Designing a minibinder for an Acinetobacter WYL domain-containing protein

The target is a WYL domain-containing protein from Acinetobacter.

Target sequence: MTIQDRKQITFQYNSKLRTVQPYKLIHHHGSWYLAAVRNDQLQLRAYRLSRIGKDCQIQYHLGQFEPDIEILKQLKNEESIWFGKEKKEIVLSVQHQAAEHFEQRQLFPEQQIMKKNDDGSLIISSRIVHQDQIKSLIRFWIPHVKVISPIELQQSVESDLKSYLEI

Starting binder sequence: MSREKIELFAEIFSRNMSFKRSKSLMKNIVKDADVESVVEIWLEAKKYGQASADLVEDLLADLLDDEDLPEELKENIREILKKIKELQ

In silico complex, binder last:
Amino acid sequence: MTIQDRKQITFQYNSKLRTVQPYKLIHHHGSWYLAAVRNDQLQLRAYRLSRIGKDCQIQYHLGQFEPDIEILKQLKNEESIWFGKEKKEIVLSVQHQAAEHFEQRQLFPEQQIMKKNDDGSLIISSRIVHQDQIKSLIRFWIPHVKVISPIELQQSVESDLKSYLEI
Amino acid sequence: MSREKIELFAEIFSRNMSFKRSKSLMKNIVKDADVESVVEIWLEAKKYGQASADLVEDLLADLLDDEDLPEELKENIREILKKIKELQ
Repeated sequence: MTIQDRKQITFQYNSKLRTVQPYKLIHHHGSWYLAAVRNDQLQLRAYRLSRIGKDCQIQYHLGQFEPDIEILKQLKNEESIWFGKEKKEIVLSVQHQAAEHFEQRQLFPEQQIMKKNDDGSLIISSRIVHQDQIKSLIRFWIPHVKVISPIELQQSVESDLKSYLEI
Repeated sequence: MSREKIELFAEIFSRNMSFKRSKSLMKNIVKDADVESVVEIWLEAKKYGQASADLVEDLLADLLDDEDLPEELKENIREILKKIKELQ
């Protein structure tokens, strides 16, 4: 495997050629991703394996690259494809119909129960890197979970629902 | 910002959430709310105790060093802190 050999590879991704330094394979929500650094950037990125080599063969370069120590540190304990980004706090309401599920296990990233209301509803907090990370989880729990903060995330969810309902 | 959200955020700041997570929440609030709403959150937090009010003030002060926060919002934070000082 090229990752163990520290060899650069070139492949087509989203209709563009990418030459990258591969670092790690990461499994995330049923899909495999290649964590790699583009030669023209010093930033770790995730490439979905199902999209690599879809339209053309992968090219393997002969020379070895020197792994960046800061990139290796990022990856040591990383279990997510959302690399190197400041995590953002979100606050959610959970109606009583779903509350037991959130009390029994952590369903949202870094979930913390902030308040349990008298009506059985919860206020929870979670930390995320990108809103796409959490929107799929929020959709699973509609109509029982809503975003209190940040307002733009709730607006984004509402916009998706309006689009689905064609209103 | 609704009165219900003001009361909720003040209660959250009175709870045992880390400074780092509280700062991230306050950053969202400053982006979403006007100066007066944030002052109201501070006033409501004070009802939970001086420690909660001090936390709100400390979070706001720490956001002034945030490189990603627009200067317009930092000007709002300075106004909030000025109003808080006047109320003490």

Every structure and outcome here is a computed prediction, untested by experiment.

1. Would L8F and M17K make the binder hold the target any differently from the starting design, our first template? Yes, far more weakly, the prediction says. In the template, L8 in helix 1 rests against target I123 and I148, and M17 in a loop lies on target M114. The mutant cannot be placed reliably on the target. Either a bulky ring or a new charge could upset these hydrophobic contacts, but this pair cannot tell us which.

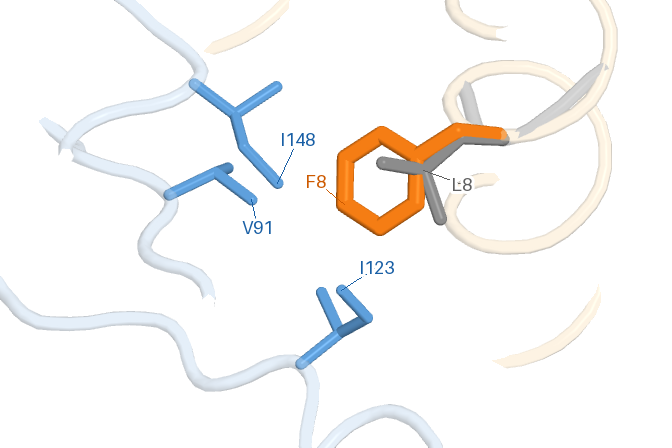
L8F laid onto the template's pose near target V91, I123 and I148, with the old side chain gray, the new one orange and target residues blue. In every panel, a dashed line is a polar contact in that particular model; only those that persist from model to model count as bonds in the text.

2. If L8F were made alone, would binding suffer? Yes, predicted binding suffers badly. Again no dependable pose emerges, so the ring does harm without help from M17K. The space beside target I123 and I148 probably suits a branched leucine better than a broad, rigid phenylalanine.

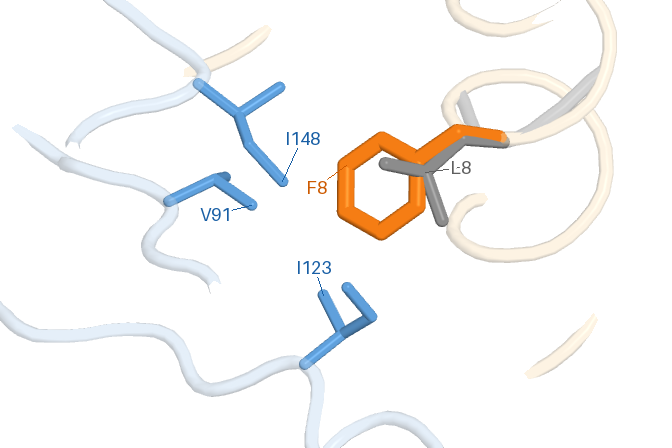
L8F alone, overlaid on the template's pose beside target V91, I123 and I148.

3. What is your verdict on F9Y with S24N: tighter, looser or the same? Looser, as modelled. Binder F9 in helix 1 sits against target I148 and S149, which tyrosine only grazes. Binder S24 in helix 2 hydrogen-bonds to the backbone of target E89, while asparagine touches E89 without that bond. The binder shifts, parting its I12 from target V91 and loosening its R15 against target M114. Either mutation could be responsible.

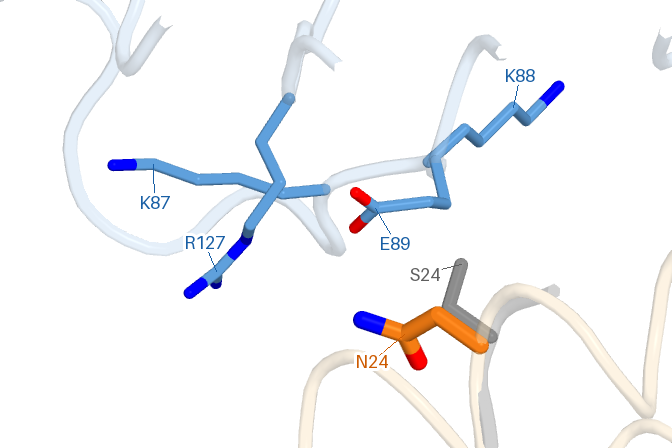
S24N with target K87, K88, E89 and R127.

4. Would N16R with S52N change how the binder holds the target? Yes, it is predicted to bind more strongly. Binder N16, in a loop, brushes target Q112, whereas arginine finds no lasting partner. Position 52 in helix 4 has none before or after. The pose moves, and binder K5 and I12 lose their packing against target I148 and V91, respectively. The contacts do not explain the gain, but both mutations enter the template.

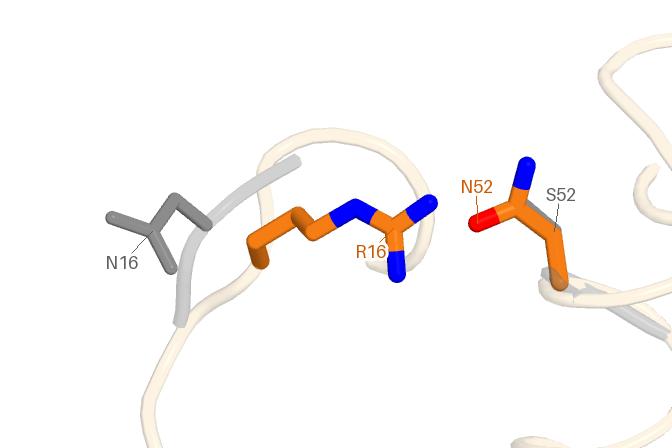
N16R and S52N, with the old binder laid onto the new pose and no target residue near enough to draw.

5. If R21M were made, would binding suffer? Yes, the computed loss is large, and the mutant has no trustworthy pose. From helix 2, binder R21 forms a salt bridge with target E89 and hydrogen bonds with target S125 and the E110 backbone. Methionine cannot reproduce this polar network, which apparently outweighs the cost of placing arginine near the positive target R127.

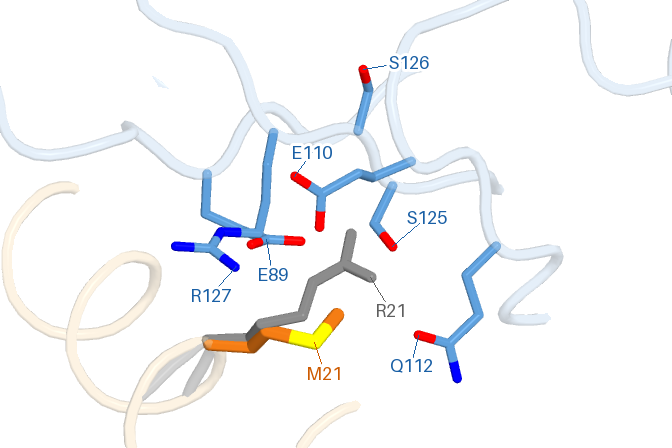
R21M laid onto the template's pose among target E89, E110, Q112, S125 and R127.

6. Does S14A give tighter, looser or the same binding? About the same, by prediction. Neither serine nor alanine at this helix 1 position keeps steady contact with the target, so the hydroxyl seems dispensable, although the pose shifts. The template keeps S14.

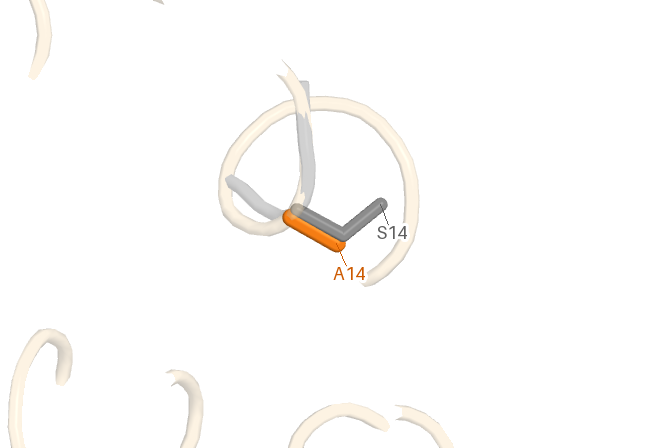
S14A, with the old binder overlaid on the new pose and no target residue within drawing range.

7. Would E11P with D32T leave binding any different? Yes, it is expected to be much weaker, and no reliable pose is found. Binder E11 forms a salt bridge with target K115, while binder D32 in helix 2 touches target I151 and hydrogen-bonds to its backbone. Proline removes the charge and may distort helix 1, and threonine may miss the backbone bond. Their effects cannot be separated here.

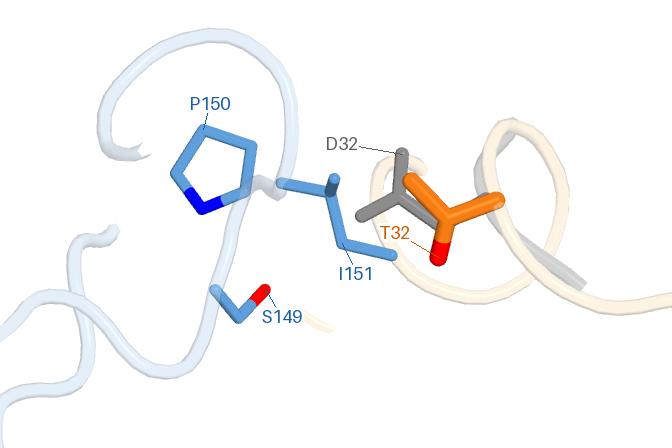
D32T laid onto the template's pose beside target S149, P150 and I151.

8. Would binding suffer under S24E? Yes, modelled binding weakens. Serine's hydrogen bond to the backbone of target E89 gives way to a negative charge beside that acidic residue. The glutamate does gain a salt bridge with target R127, and the shifted binder adds contacts through its D65 and E67, but binder N28 loses its bond to target S149. Both replacements tried for S24 give up the backbone bond, suggesting that the small hydroxyl suits this spot.

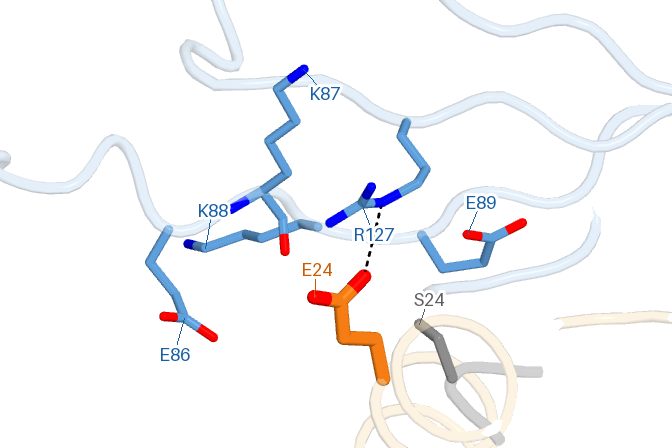
S24E with target E86, K87, K88, E89 and R127.

9. How would you call K20Y: tighter, looser or the same? Tighter, according to the prediction. Binder K20 in helix 2 holds a positive charge near target R127. Tyrosine makes no steady target contact, so the benefit plausibly comes from relieving repulsion. Binder I12 also regains its contact with target V91. Y20 joins the template.

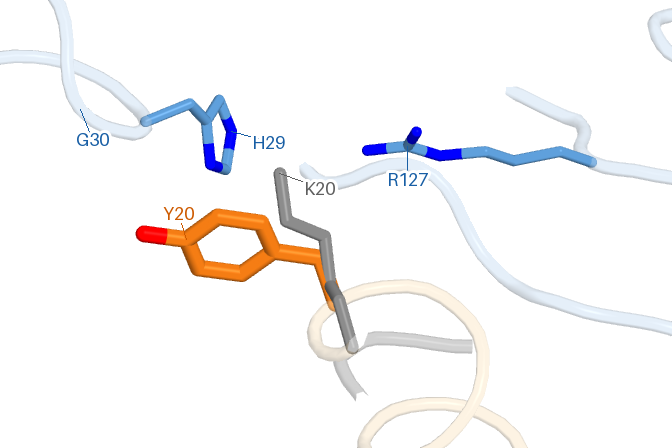
K20Y with target H29, G30 and R127.

10. Would K5R with L25Q alter binding? Yes, the mutant is predicted to bind more weakly. In helix 1, arginine keeps the lysine's hydrogen bond to the backbone of target I148 and adds packing there. In helix 2, glutamine trades the leucine's packing against target E89 and V91 for a hydrogen bond to target S149, which binder N28 loses. Giving up hydrophobic contact is a likely cost, though neither mutation is tested alone.

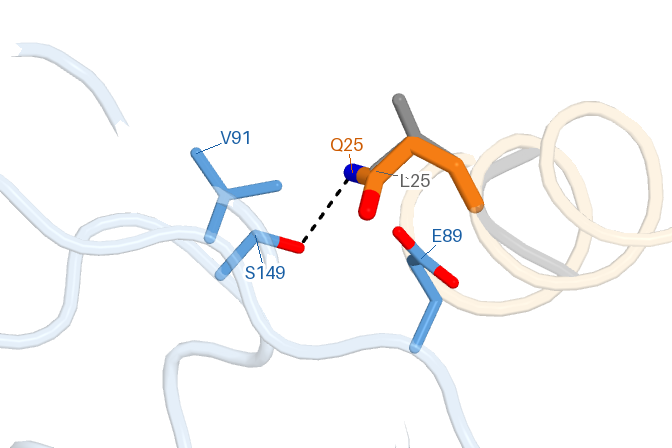
L25Q near target E89, V91 and S149, with the old binder laid onto the new pose.

11. If L8F were made on the current template, would binding suffer? Yes, computed binding falls sharply. This time there is a pose to inspect: the ring touches target V91 and I123, where leucine touches I123 and I148. The binder shifts, and its I12 and L25 both lose target V91. Binder F19 and Y20 gain contacts, but these seem poor compensation for disturbing the hydrophobic patch.

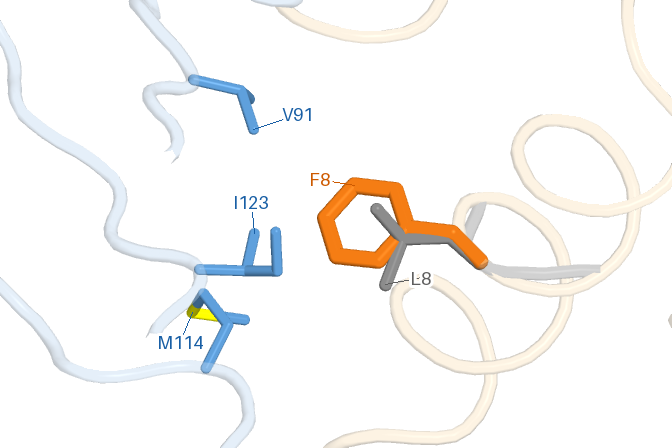
L8F near target V91, M114 and I123, with the old binder overlaid on the new pose.

12. What is the verdict on Y20W: tighter, looser or the same? Tighter, as modelled. Where tyrosine has no stable partner, tryptophan nestles against target H28, Y33, A46, I81 and W82 and hydrogen-bonds to target E78. Its larger ring appears to reach a mostly aromatic and hydrophobic surface. Nearby, binder S18 and F19 settle onto target E78 and A46, although binder K23 now approaches the positive target R48. W20 is carried forward.

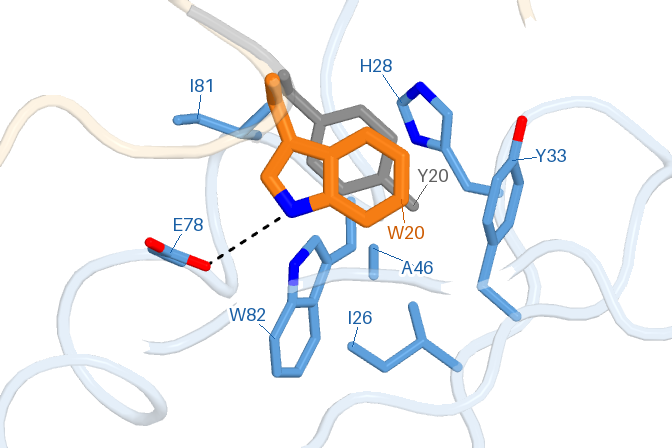
Y20W among target H28, Y33, A46, E78, I81 and W82, with the old binder laid onto the new pose.

13. Would E11R with E57K make any difference to binding? Yes, it is predicted to be far weaker. Binder E11 in helix 1 and E57 in helix 4 form salt bridges with target K115 and K16, respectively, and both bridges vanish. R11 still leans on target K115, while K57 only skims target N14. Binder K5, S18 and A51 lose contacts too. Facing lysines with positive charges probably hurts, though each mutation's share is unknown.

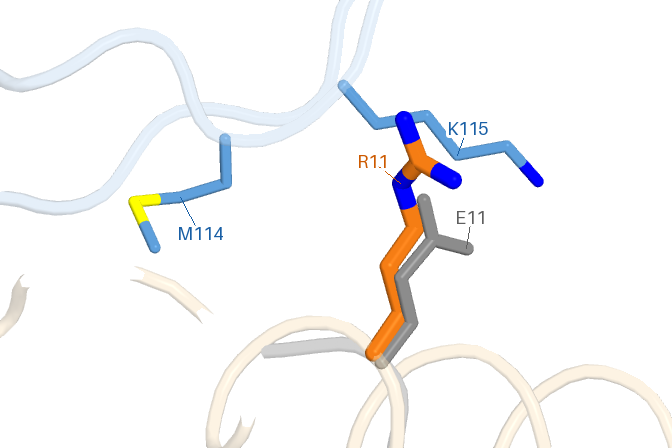
E11R with target M114 and K115.

14. If F19D were made, would binding suffer? Yes, severely, in the prediction. Both side chains touch target A46 from helix 2, but a charged aspartate is presumably a poor neighbor for alanine's methyl group. Hydrogen bonds from the binder's A51 backbone to target R45 and from binder D62 to target Y33 also disappear, hinting that the ring helps position helix 4.

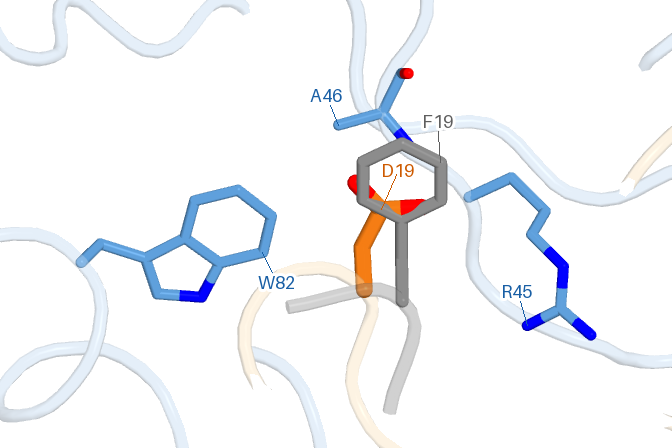
F19D with target R45, A46 and W82.

15. Is binding tighter, looser or the same with W20M and Q50E? Tighter, by prediction. Methionine retains the contacts with target H28, Y33, I81 and W82 but gives up A46 and the bond to E78. In helix 4, Q50 grazes target K16, whereas E50 has no steady partner. Binder R21 and D65 gain packing against target Q112 and R51, and the backbone of binder D62 bonds to target R48. A flexible methionine may let the binder settle, or the added negative charge may suit this basic region. Neither is tested separately, and both are kept.

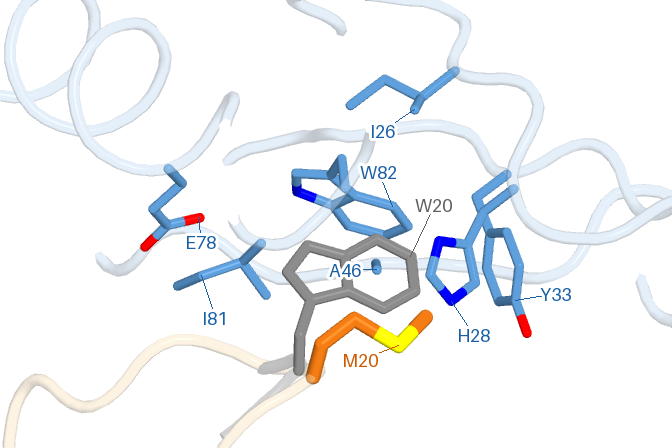
W20M among target H28, Y33, A46, E78, I81 and W82.

This last mutant is the best design overall. It carries N16R, K20M, Q50E and S52N relative to the start, and is predicted to bind far better, with a confidently modelled interface.

Final binder sequence: MSREKIELFAEIFSRRMSFMRSKSLMKNIVKDADVESVVEIWLEAKKYGEANADLVEDLLADLLDDEDLPEELKENIREILKKIKELQ

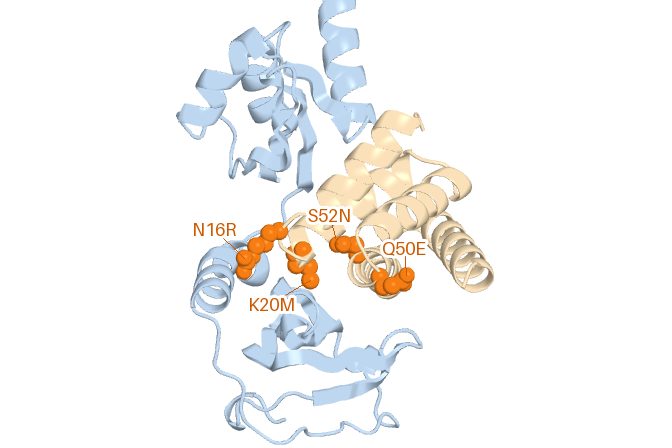
The final complex, with the target pale blue, the binder pale orange and side chains that differ from the start as orange spheres.

What does this target want from a binder? The predictions favor fitted hydrophobic side chains: binder L8, F9, I12, M17 and L25 over target V91, M114, I123 and I148, and binder F19 against target A46. At binder position 20, they favor tryptophan, or methionine as tested alongside Q50E, reaching target H28, Y33, I81 and W82.

Among polar contacts, they favor binder R21 paired with target E89, a small S24 bonding to that residue's backbone, and binder E11 opposite target K115. In the final model, binder K5, N28 and D32 add bonds to the target backbone, while the acidic D54, E57, D58, D62 and D65 of helix 4 meet target K16, R18, R38, R48 and R51.

The predictions argue against phenylalanine at binder position 8, aspartate at 19, lysine at 20, methionine at 21 and glutamate at 24. Less directly, the paired mutations caution against proline in helix 1, a polar residue at 25, and reversing the charges at 11 and 57.